# Side-chain replacements in a nanobody against a Nitrospirota phosphohydrolase

The target is a metal-dependent phosphohydrolase from Nitrospirota: MDNVDDIEIGILLAAGCAGNVIEHCKAVKTLAAAIAQGIDGIDAGLVRRGALLHDIGRSKTHAITHAVEGVRIATSMGIEQPVIDIIERHIGSGISQQEAYELGLPVKDYFPLTREEKIVSYADSLISGTRVMSFEDTIAHIKRILGADHPAVERFTALHREIGSTPLNRG

The starting binder is a nanobody (VHH) of 117 residues: EVQLVESGGGLVQPGGSLTLSCAASGFTFSDFGMAWYRQAPGKKRELVAYINRGGNADYMKSVKGRFTISRDNAKNSVYLQMNSLRAEDTAVYYCAATLGDYLPAYWGQGTLVTVSS

Predicted complex (target, then binder):
Amino acid sequence: MDNVDDIEIGILLAAGCAGNVIEHCKAVKTLAAAIAQGIDGIDAGLVRRGALLHDIGRSKTHAITHAVEGVRIATSMGIEQPVIDIIERHIGSGISQQEAYELGLPVKDYFPLTREEKIVSYADSLISGTRVMSFEDTIAHIKRILGADHPAVERFTALHREIGSTPLNRG
Amino acid sequence: EVQLVESGGGLVQPGGSLTLSCAASGFTFSDFGMAWYRQAPGKKRELVAYINRGGNADYMKSVKGRFTISRDNAKNSVYLQMNSLRAEDTAVYYCAATLGDYLPAYWGQGTLVTVSS
């Protein structure tokens, strides 16, 4: 392989992801990798691979169910469990077990648990298409569209506190 | 006040057709993707169809080719054209306003569709 990402891009193509989905996943990978470099003890390979594959379910749907579809697709392809966990737990700042029940999703929590999962979920939330947004612009957008009382407001703010306050300086 | 009001449900024979409508008010309709969910008695709610802000549609496997979701931003409305109806399509159908990565922000009260010979 001449490019470190070629395997994952090939997986996305094989699943049927559109070009714009693939470009989004590349943008999320670039930001997630940069965030990971600022945090000690992160599995950088897992962050890279998880970010690239996180939206594989968008080969089937763009609805909230794309995370569940992505788990099904990744499992059928033999993809390793830590990547599947990133795919499953990246959606919408998280979904509780009760919210999943109310939506007819498999009944479990869908919150990022590991720092790698949190980094990918956080980076994904900051990317609009391929464009990086600030936390302030992102949270204002969530409040304006979904309402200030929407669960994603609190959940994304907490993720920002944990992940997004780490500077990316290297020298 | 936010409202999503479904209409067009009713009793129809297998093979028949219905059009469901959902009229939205109290929010900026064009900022949202819109979804139809359904729930039969004793069963899990399931996502039937989703249409994003740009008009691109997704469907559950069992309805693809039979159902069509569409939106009219000028009328703040989303529609579900249901053709070739089957008994298993019997359910209460709910309209929801959402973005693909997030929990639905708003729900309608539902409209009953019964497919029975």

The site on the target combines helices and loops. One stretch runs from charged D55 and R58 through a loop at T61, H62 and A63 to helical I64, T65 and H66. Another supplies I91, G92 and I95, followed by helical E99 and L103. A third includes H141, I142, I145, L146 and A152. The nanobody meets this surface with its three binding loops, CDR1, CDR2 and CDR3, and with part of its framework.

Numbering is sequential along each chain and follows no antibody scheme. Nothing here rests on measured binding; every structure and effect is predicted. Each variant is made from the current lead, the best design so far, and is compared with it.

## 1. Y to H at position 102

The predicted effect on affinity of Y to H at position 102 is strongly detrimental. In the starting design, this CDR3 tyrosine lies against target G92, I142, L146 and A152, a largely nonpolar patch. With histidine, the binder cannot be placed reliably, so there are no new contacts to read. A plausible inference is that the smaller, more polar ring fills the patch poorly. The starting design remains the current lead.

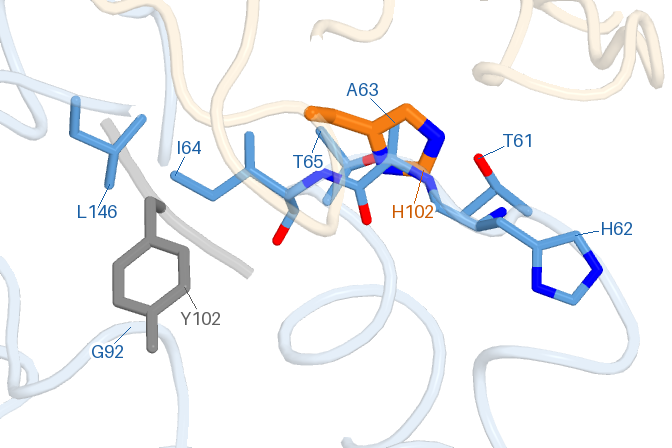
Y to H at position 102, laid onto the earlier design's pose, with the old side chain gray, the new one orange, and target T61 to T65, G92 and L146 blue. Only one of the repeated predictions is pictured each time, with dashes for its possible hydrogen bonds; the text counts only contacts that most of the models share.

## 2. T to H at position 98

Under T to H at position 98, the modelled affinity moves upward. The threonine, in CDR3, has no steady contact with the target, whereas histidine rests against target I64. Its ring reaches farther and offers a flat face to the aliphatic side chain, which may explain the gain. The backbone hydrogen bond between binder D101 and target G92 disappears, yet the variant still comes out ahead. H98 is carried forward.

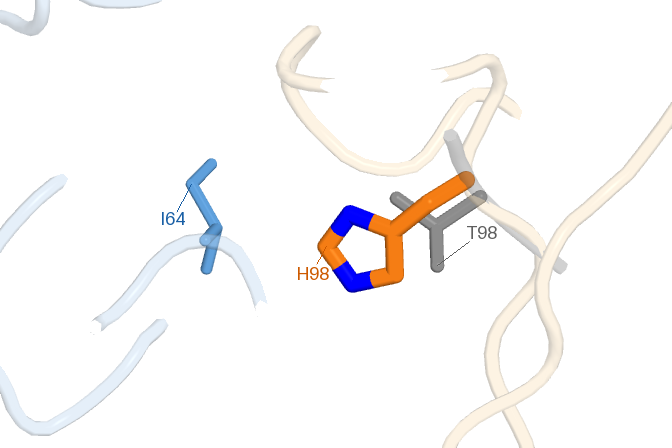
T to H at position 98, beside target I64.

## 3. Y to T at position 102

With Y to T at position 102, computed affinity is greatly diminished versus the current lead. Threonine touches target I91 in place of the tyrosine's G92, I142, L146 and A152, and seems too short to span that patch. Its neighbours are affected too: binder D101 loses contact with target H66, and binder L103 loses its backbone hydrogen bond to target H150. Y102 stays.

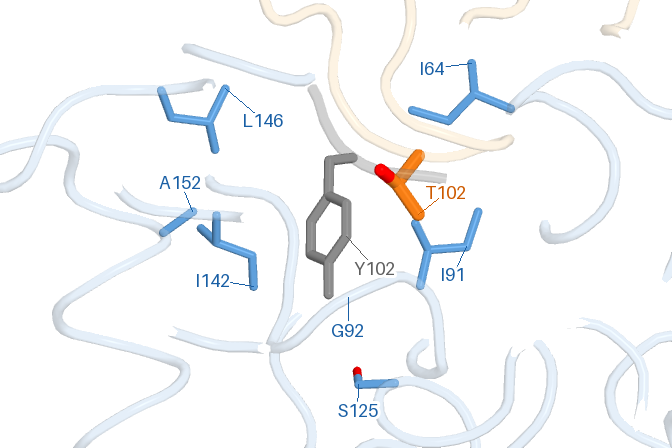
Y to T at position 102, among target I91, G92, I142, L146 and A152.

## 4. L to R at position 103

L to R at binder position 103 is flagged as probably much looser than the current lead in the predictions. This CDR3 leucine sits against target I95, E99 and P151, and its backbone hydrogen-bonds to target H150. Arginine might look like a partner for the glutamate, but the variant yields no dependable arrangement of the complex. A long, charged side chain may be hard to fit where a compact hydrocarbon sat. The leucine is kept.

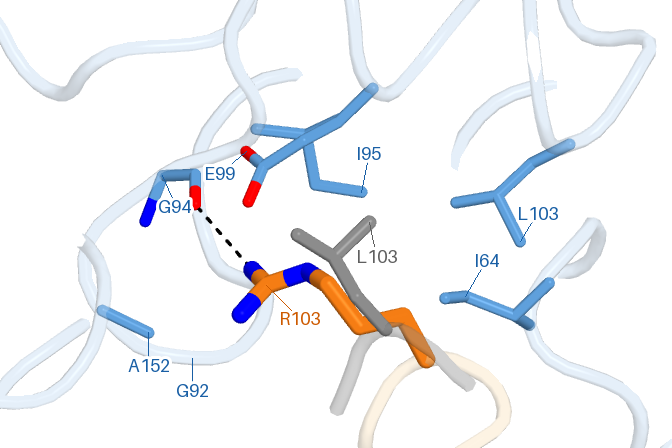
L to R at binder position 103, near target I95, E99, L103 and A152.

## 5. L to Y at position 99

L to Y at position 99 is predicted to make the nanobody bind the target better. The CDR3 leucine contacts target I145 and L146. Tyrosine keeps both, and also leans on target H141 and hydrogen-bonds to it. The ring appears to preserve the nonpolar fit while extending a polar group to a new partner.

Elsewhere, binder D58 gains a hydrogen bond to target T61, and the backbone bond between binder D101 and target G92 returns, so some of the benefit may be indirect. The current lead now carries H98 and Y99.

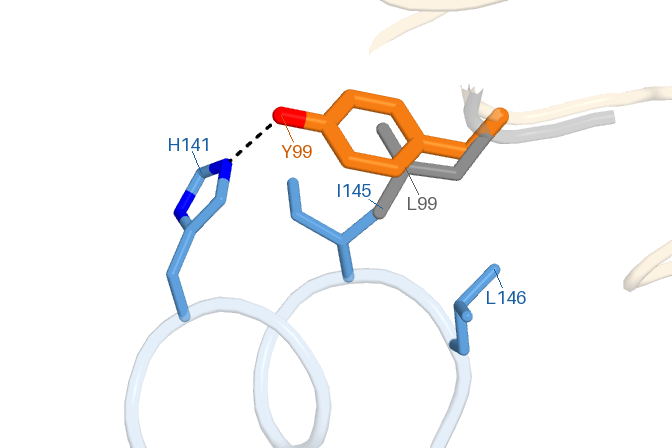
L to Y at position 99, with target H141, I145 and L146.

## 6. Y to V at position 102

The variant with Y to V at position 102 is expected to be far less able to bind the target. Valine gives up the tyrosine's contacts and only grazes target I64. Binder D101 also loses its contact with target I91 and its backbone bond to target G92. A new hydrogen bond from binder Y106 to the backbone of target I145 does not compensate. Nonpolar character without reach seems insufficient here, and the current lead stands.

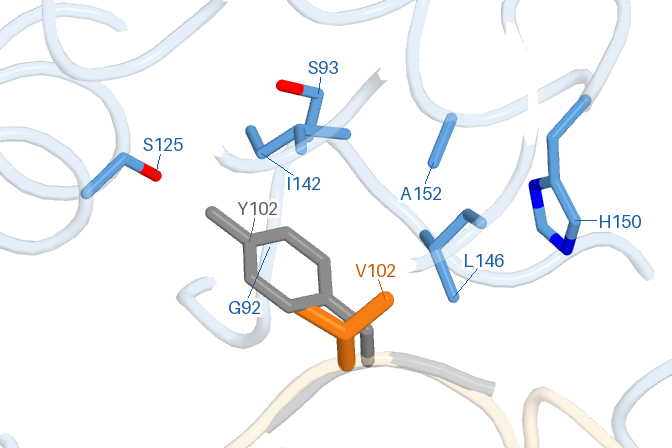
Y to V at position 102, shown with target G92, I142, L146 and A152.

## 7. Y to Q at position 102

The computed effect of Y to Q at position 102 on affinity is detrimental. Of the tyrosine's partners, glutamine retains only target L146, and the backbone bond from binder D101 to target G92 is lost. The setback is smaller than with histidine, threonine or valine, perhaps because this long, flexible side chain can still find part of the original patch. The replacement is not kept.

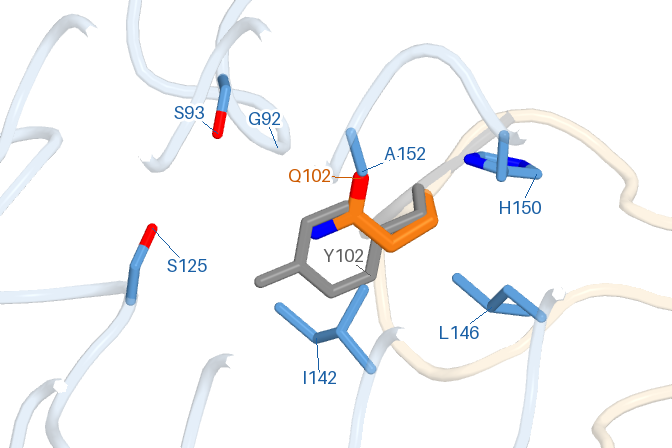
Y to Q at position 102, with target G92, S125, I142, L146 and A152.

## 8. Y to P at position 102

Under Y to P at position 102, predicted affinity moves sharply downward. The binder has no trustworthy placement, so nothing can be said about what replaces the contacts with target G92, I142, L146 and A152. Proline lacks the tyrosine's reach, restricts the backbone and removes an amide hydrogen, any of which could disturb CDR3. The current lead is unchanged.

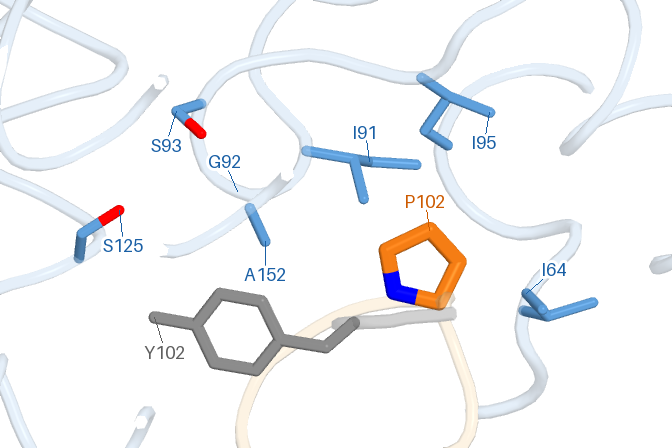
Y to P at position 102, near target I91, G92, S93 and A152.

## 9. D to L at position 58

With D to L at position 58, modelled affinity falls far below that of the current lead. This CDR2 aspartate lies against target T61 and hydrogen-bonds both to that residue and to the backbone of target H62. A leucine side chain can form no hydrogen bonds, which is a likely cause, although the variant's position on the target is too uncertain to confirm it. D58 is retained.

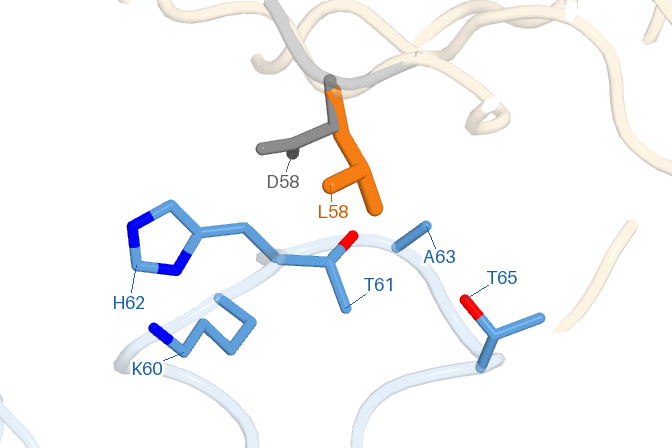
D to L at position 58, laid onto the earlier design's pose beside target K60, T61, H62 and A63.

## 10. L to V at position 103

L to V at binder position 103 is probably indistinguishable from the current lead in predicted affinity. Valine keeps the leucine's contacts with target I95 and E99 and the backbone hydrogen bond to target H150, but no longer nestles against H150 or P151. Binder Y106 gains a hydrogen bond to the backbone of target I145, while binder L47 leaves target T65 and binder D101 loses its backbone bond to target G92.

A smaller nonpolar residue seems adequate here, in contrast to arginine. With no gain on offer, the current lead keeps leucine.

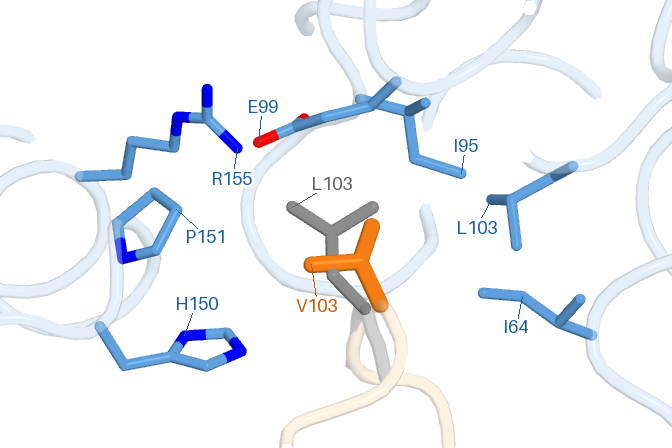
L to V at binder position 103, among target I95, E99, H150 and P151.

## 11. D to T at position 58

D to T at position 58 is predicted to make the nanobody bind much worse. Threonine still touches target T61, but the hydrogen bonds to T61 and the H62 backbone are gone. In the framework, binder R45 loses its hydrogen bond to the backbone of target E102, and binder L47 loses target T65. Polarity alone seems not to reproduce the geometry or charge of the carboxylate. The aspartate stays.

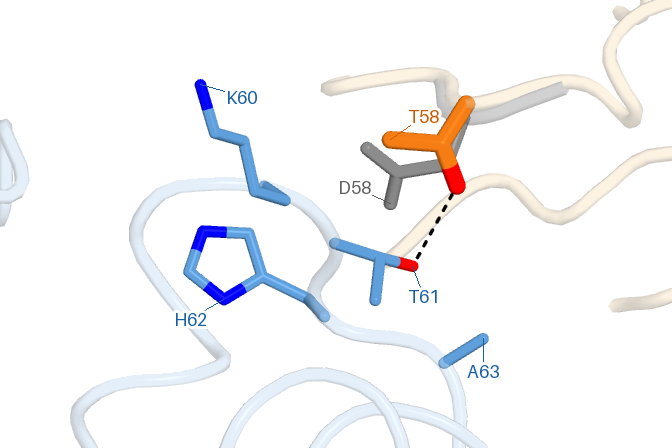
D to T at position 58, next to target K60, T61, H62 and A63.

## 12. D to V at position 101

D to V at position 101 is expected to leave the binder far less able to bind. This CDR3 aspartate forms a salt bridge with target R58, contacts target H66 and I91, and shares a backbone hydrogen bond with target G92. It also sits near target D55 and D124, so removing its charge could in principle relieve repulsion.

The valine variant, however, settles into no reliable pose. The inference is that the salt bridge and local fit are worth more than the nearby like charges cost. D101 is kept.

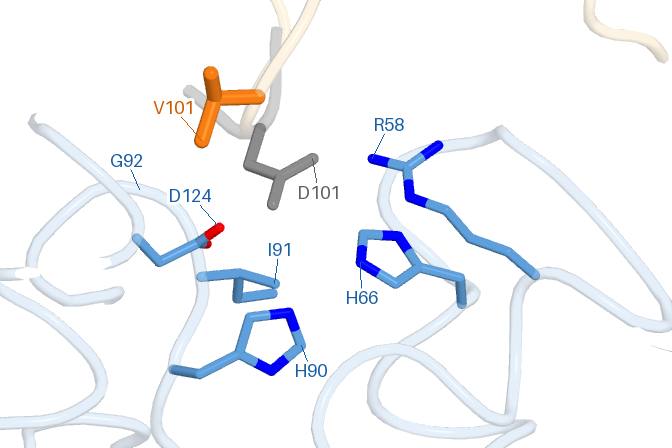
D to V at position 101, laid onto the earlier design's pose among target R58, H66, I91, G92 and D124.

## 13. Y to F at position 102

For Y to F at position 102, the modelled effect on affinity is detrimental. Phenylalanine lacks only the hydroxyl and still meets target G92, I142, L146 and A152, which may be why the loss is milder than for most replacements here.

The contacts do not fully explain the drop. The backbone bond from binder D101 to target G92 is lost, but it also disappears in variants 2 and 10 without a net penalty. The hydroxyl seems to help, though no hydrogen-bond partner is evident. The current lead keeps tyrosine.

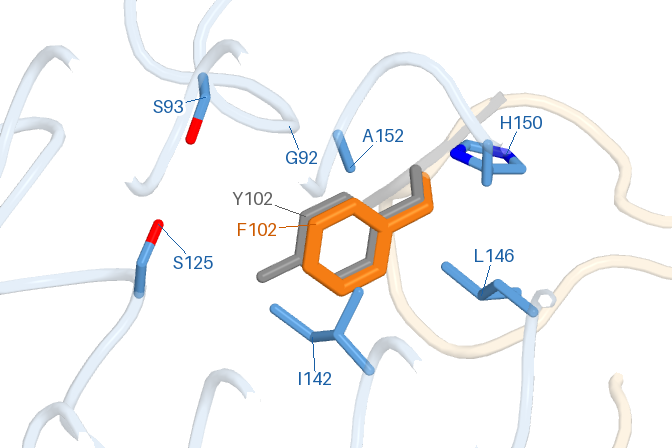
Y to F at position 102, with target G92, I142, L146 and A152.

## 14. D to H at position 58

Under D to H at position 58, computed affinity drops steeply. The aspartate's bonds to target T61 and the H62 backbone give way to a complex too uncertain to interpret. Histidine can form hydrogen bonds, but it is bulkier and lacks the negative charge. Together with leucine and threonine, it suggests that this target loop suits a small carboxylate. D58 remains.

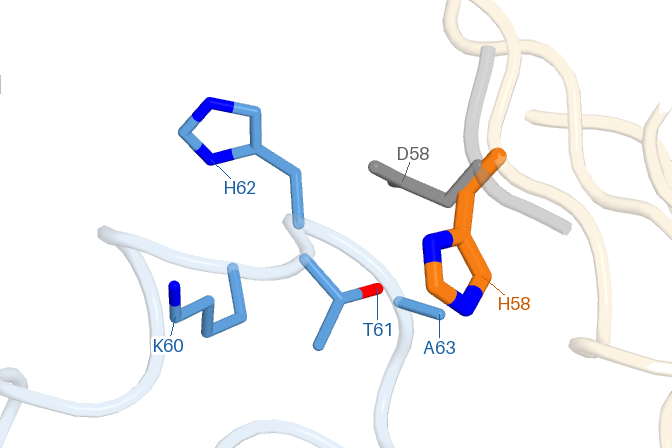
D to H at position 58, beside target K60, T61, H62 and A63.

## 15. Y to V at position 50

With Y to V at position 50, predicted affinity is much diminished versus the current lead. The CDR2 tyrosine covers target H62 and A63, whereas valine merely brushes A63. Binder L47 and H98 lose target T65 and I64, respectively, and binder D58 loses its bond to the target H62 backbone. The broad ring may help seat this whole stretch of the target against the nanobody. Y50 is kept.

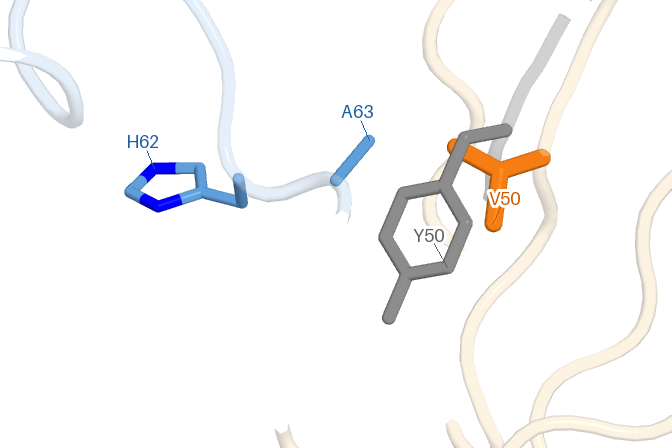
Y to V at position 50, with target H62 and A63.

## 16. Y to R at position 50

The predictions flag Y to R at position 50 as probably far looser than the current lead. Where tyrosine rests on target H62 and A63, arginine gives no credible docking geometry to inspect. It has ample length, so size alone appears insufficient: a flexible, charged chain may be a poor substitute for a rigid aromatic face. The replacement is dropped.

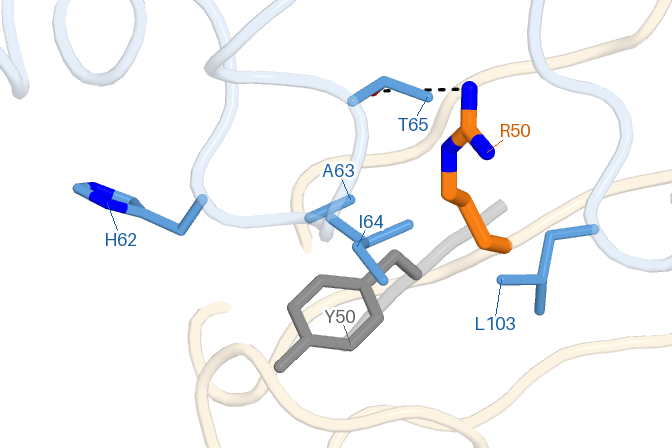
Y to R at position 50, near target H62, A63, I64 and T65.

## 17. P to A at position 104

P to A at position 104 is computed to make the nanobody bind much worse. The CDR3 proline presses against target L103, which alanine scarcely reaches. Binder D101 loses its contact with target I91 and its backbone bond to target G92, and binder L103 loses its backbone bond to target H150. Binder Y106 gains a hydrogen bond to the backbone of target I145.

These scattered changes suggest that proline shapes the loop as well as supplying a nonpolar contact. P104 stays.

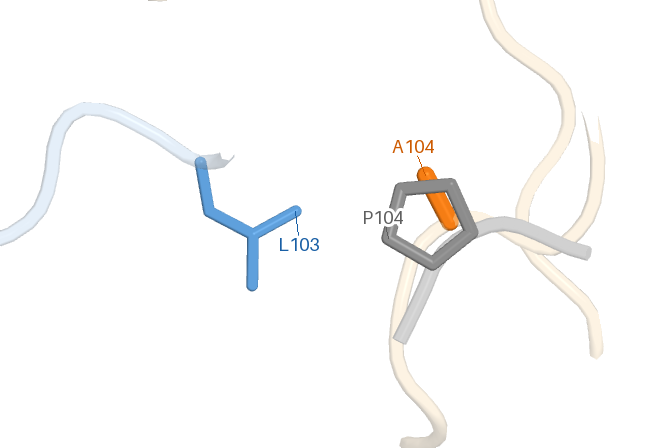
P to A at position 104, beside target L103.

## 18. Y to E at position 50

The variant with Y to E at position 50 is expected to be far less able to bind the target. Glutamate contacts target A63 and adds a hydrogen bond to its backbone, but lacks the tyrosine's contact with target H62. As with valine, binder L47 and H98 come away from target T65 and I64. The new bond apparently cannot repay the loss of the ring and the surrounding packing. The current lead stands.

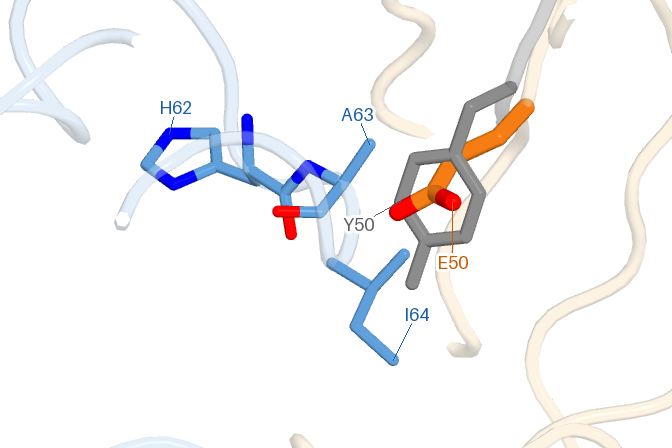
Y to E at position 50, with target H62, A63 and I64.

## The final design

The best design carries T to H at position 98 and L to Y at position 99. It is predicted to bind far better than the starting design, and its interface is modelled with confidence.

Its sequence is: EVQLVESGGGLVQPGGSLTLSCAASGFTFSDFGMAWYRQAPGKKRELVAYINRGGNADYMKSVKGRFTISRDNAKNSVYLQMNSLRAEDTAVYYCAAHYGDYLPAYWGQGTLVTVSS

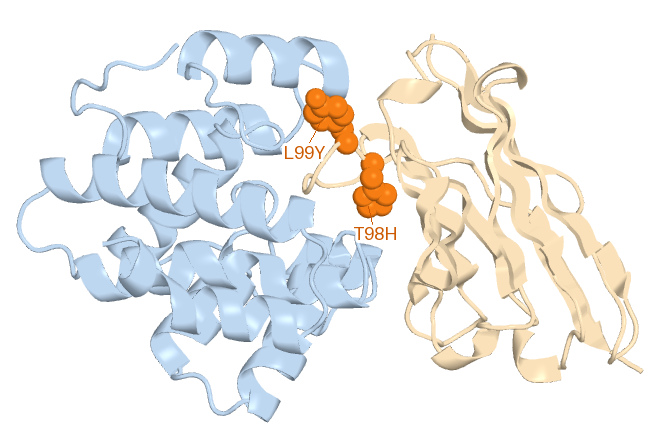
The whole final complex, with the target pale blue, the binder pale orange, and the changed side chains, H98 and Y99, as orange spheres.

## What this target wants from a binder

The predictions favor an interface carried by CDR3 and CDR2. In CDR3, they favor aspartate at 101 to pair with target R58, tyrosine at 102 to span target G92, I142, L146 and A152, and proline at 104 against target L103. Binder position 103 suits a nonpolar side chain, either leucine or valine. The gains come from rings that add contacts: histidine at 98 reaches target I64, and tyrosine at 99 reaches target H141 while keeping I145 and L146.

In CDR2, the predictions favor tyrosine at 50 and aspartate at 58, which together engage the target loop from T61 to A63. Framework residues Y37 and W107 also contact target L103, but no variant tests their importance.

The changes to avoid, on these predictions, are trading either aspartate for the other side chains tried, removing the ring at 50, putting arginine at 103 and putting alanine at 104. At 102, every replacement tried lowers predicted affinity, even phenylalanine with its matching contacts.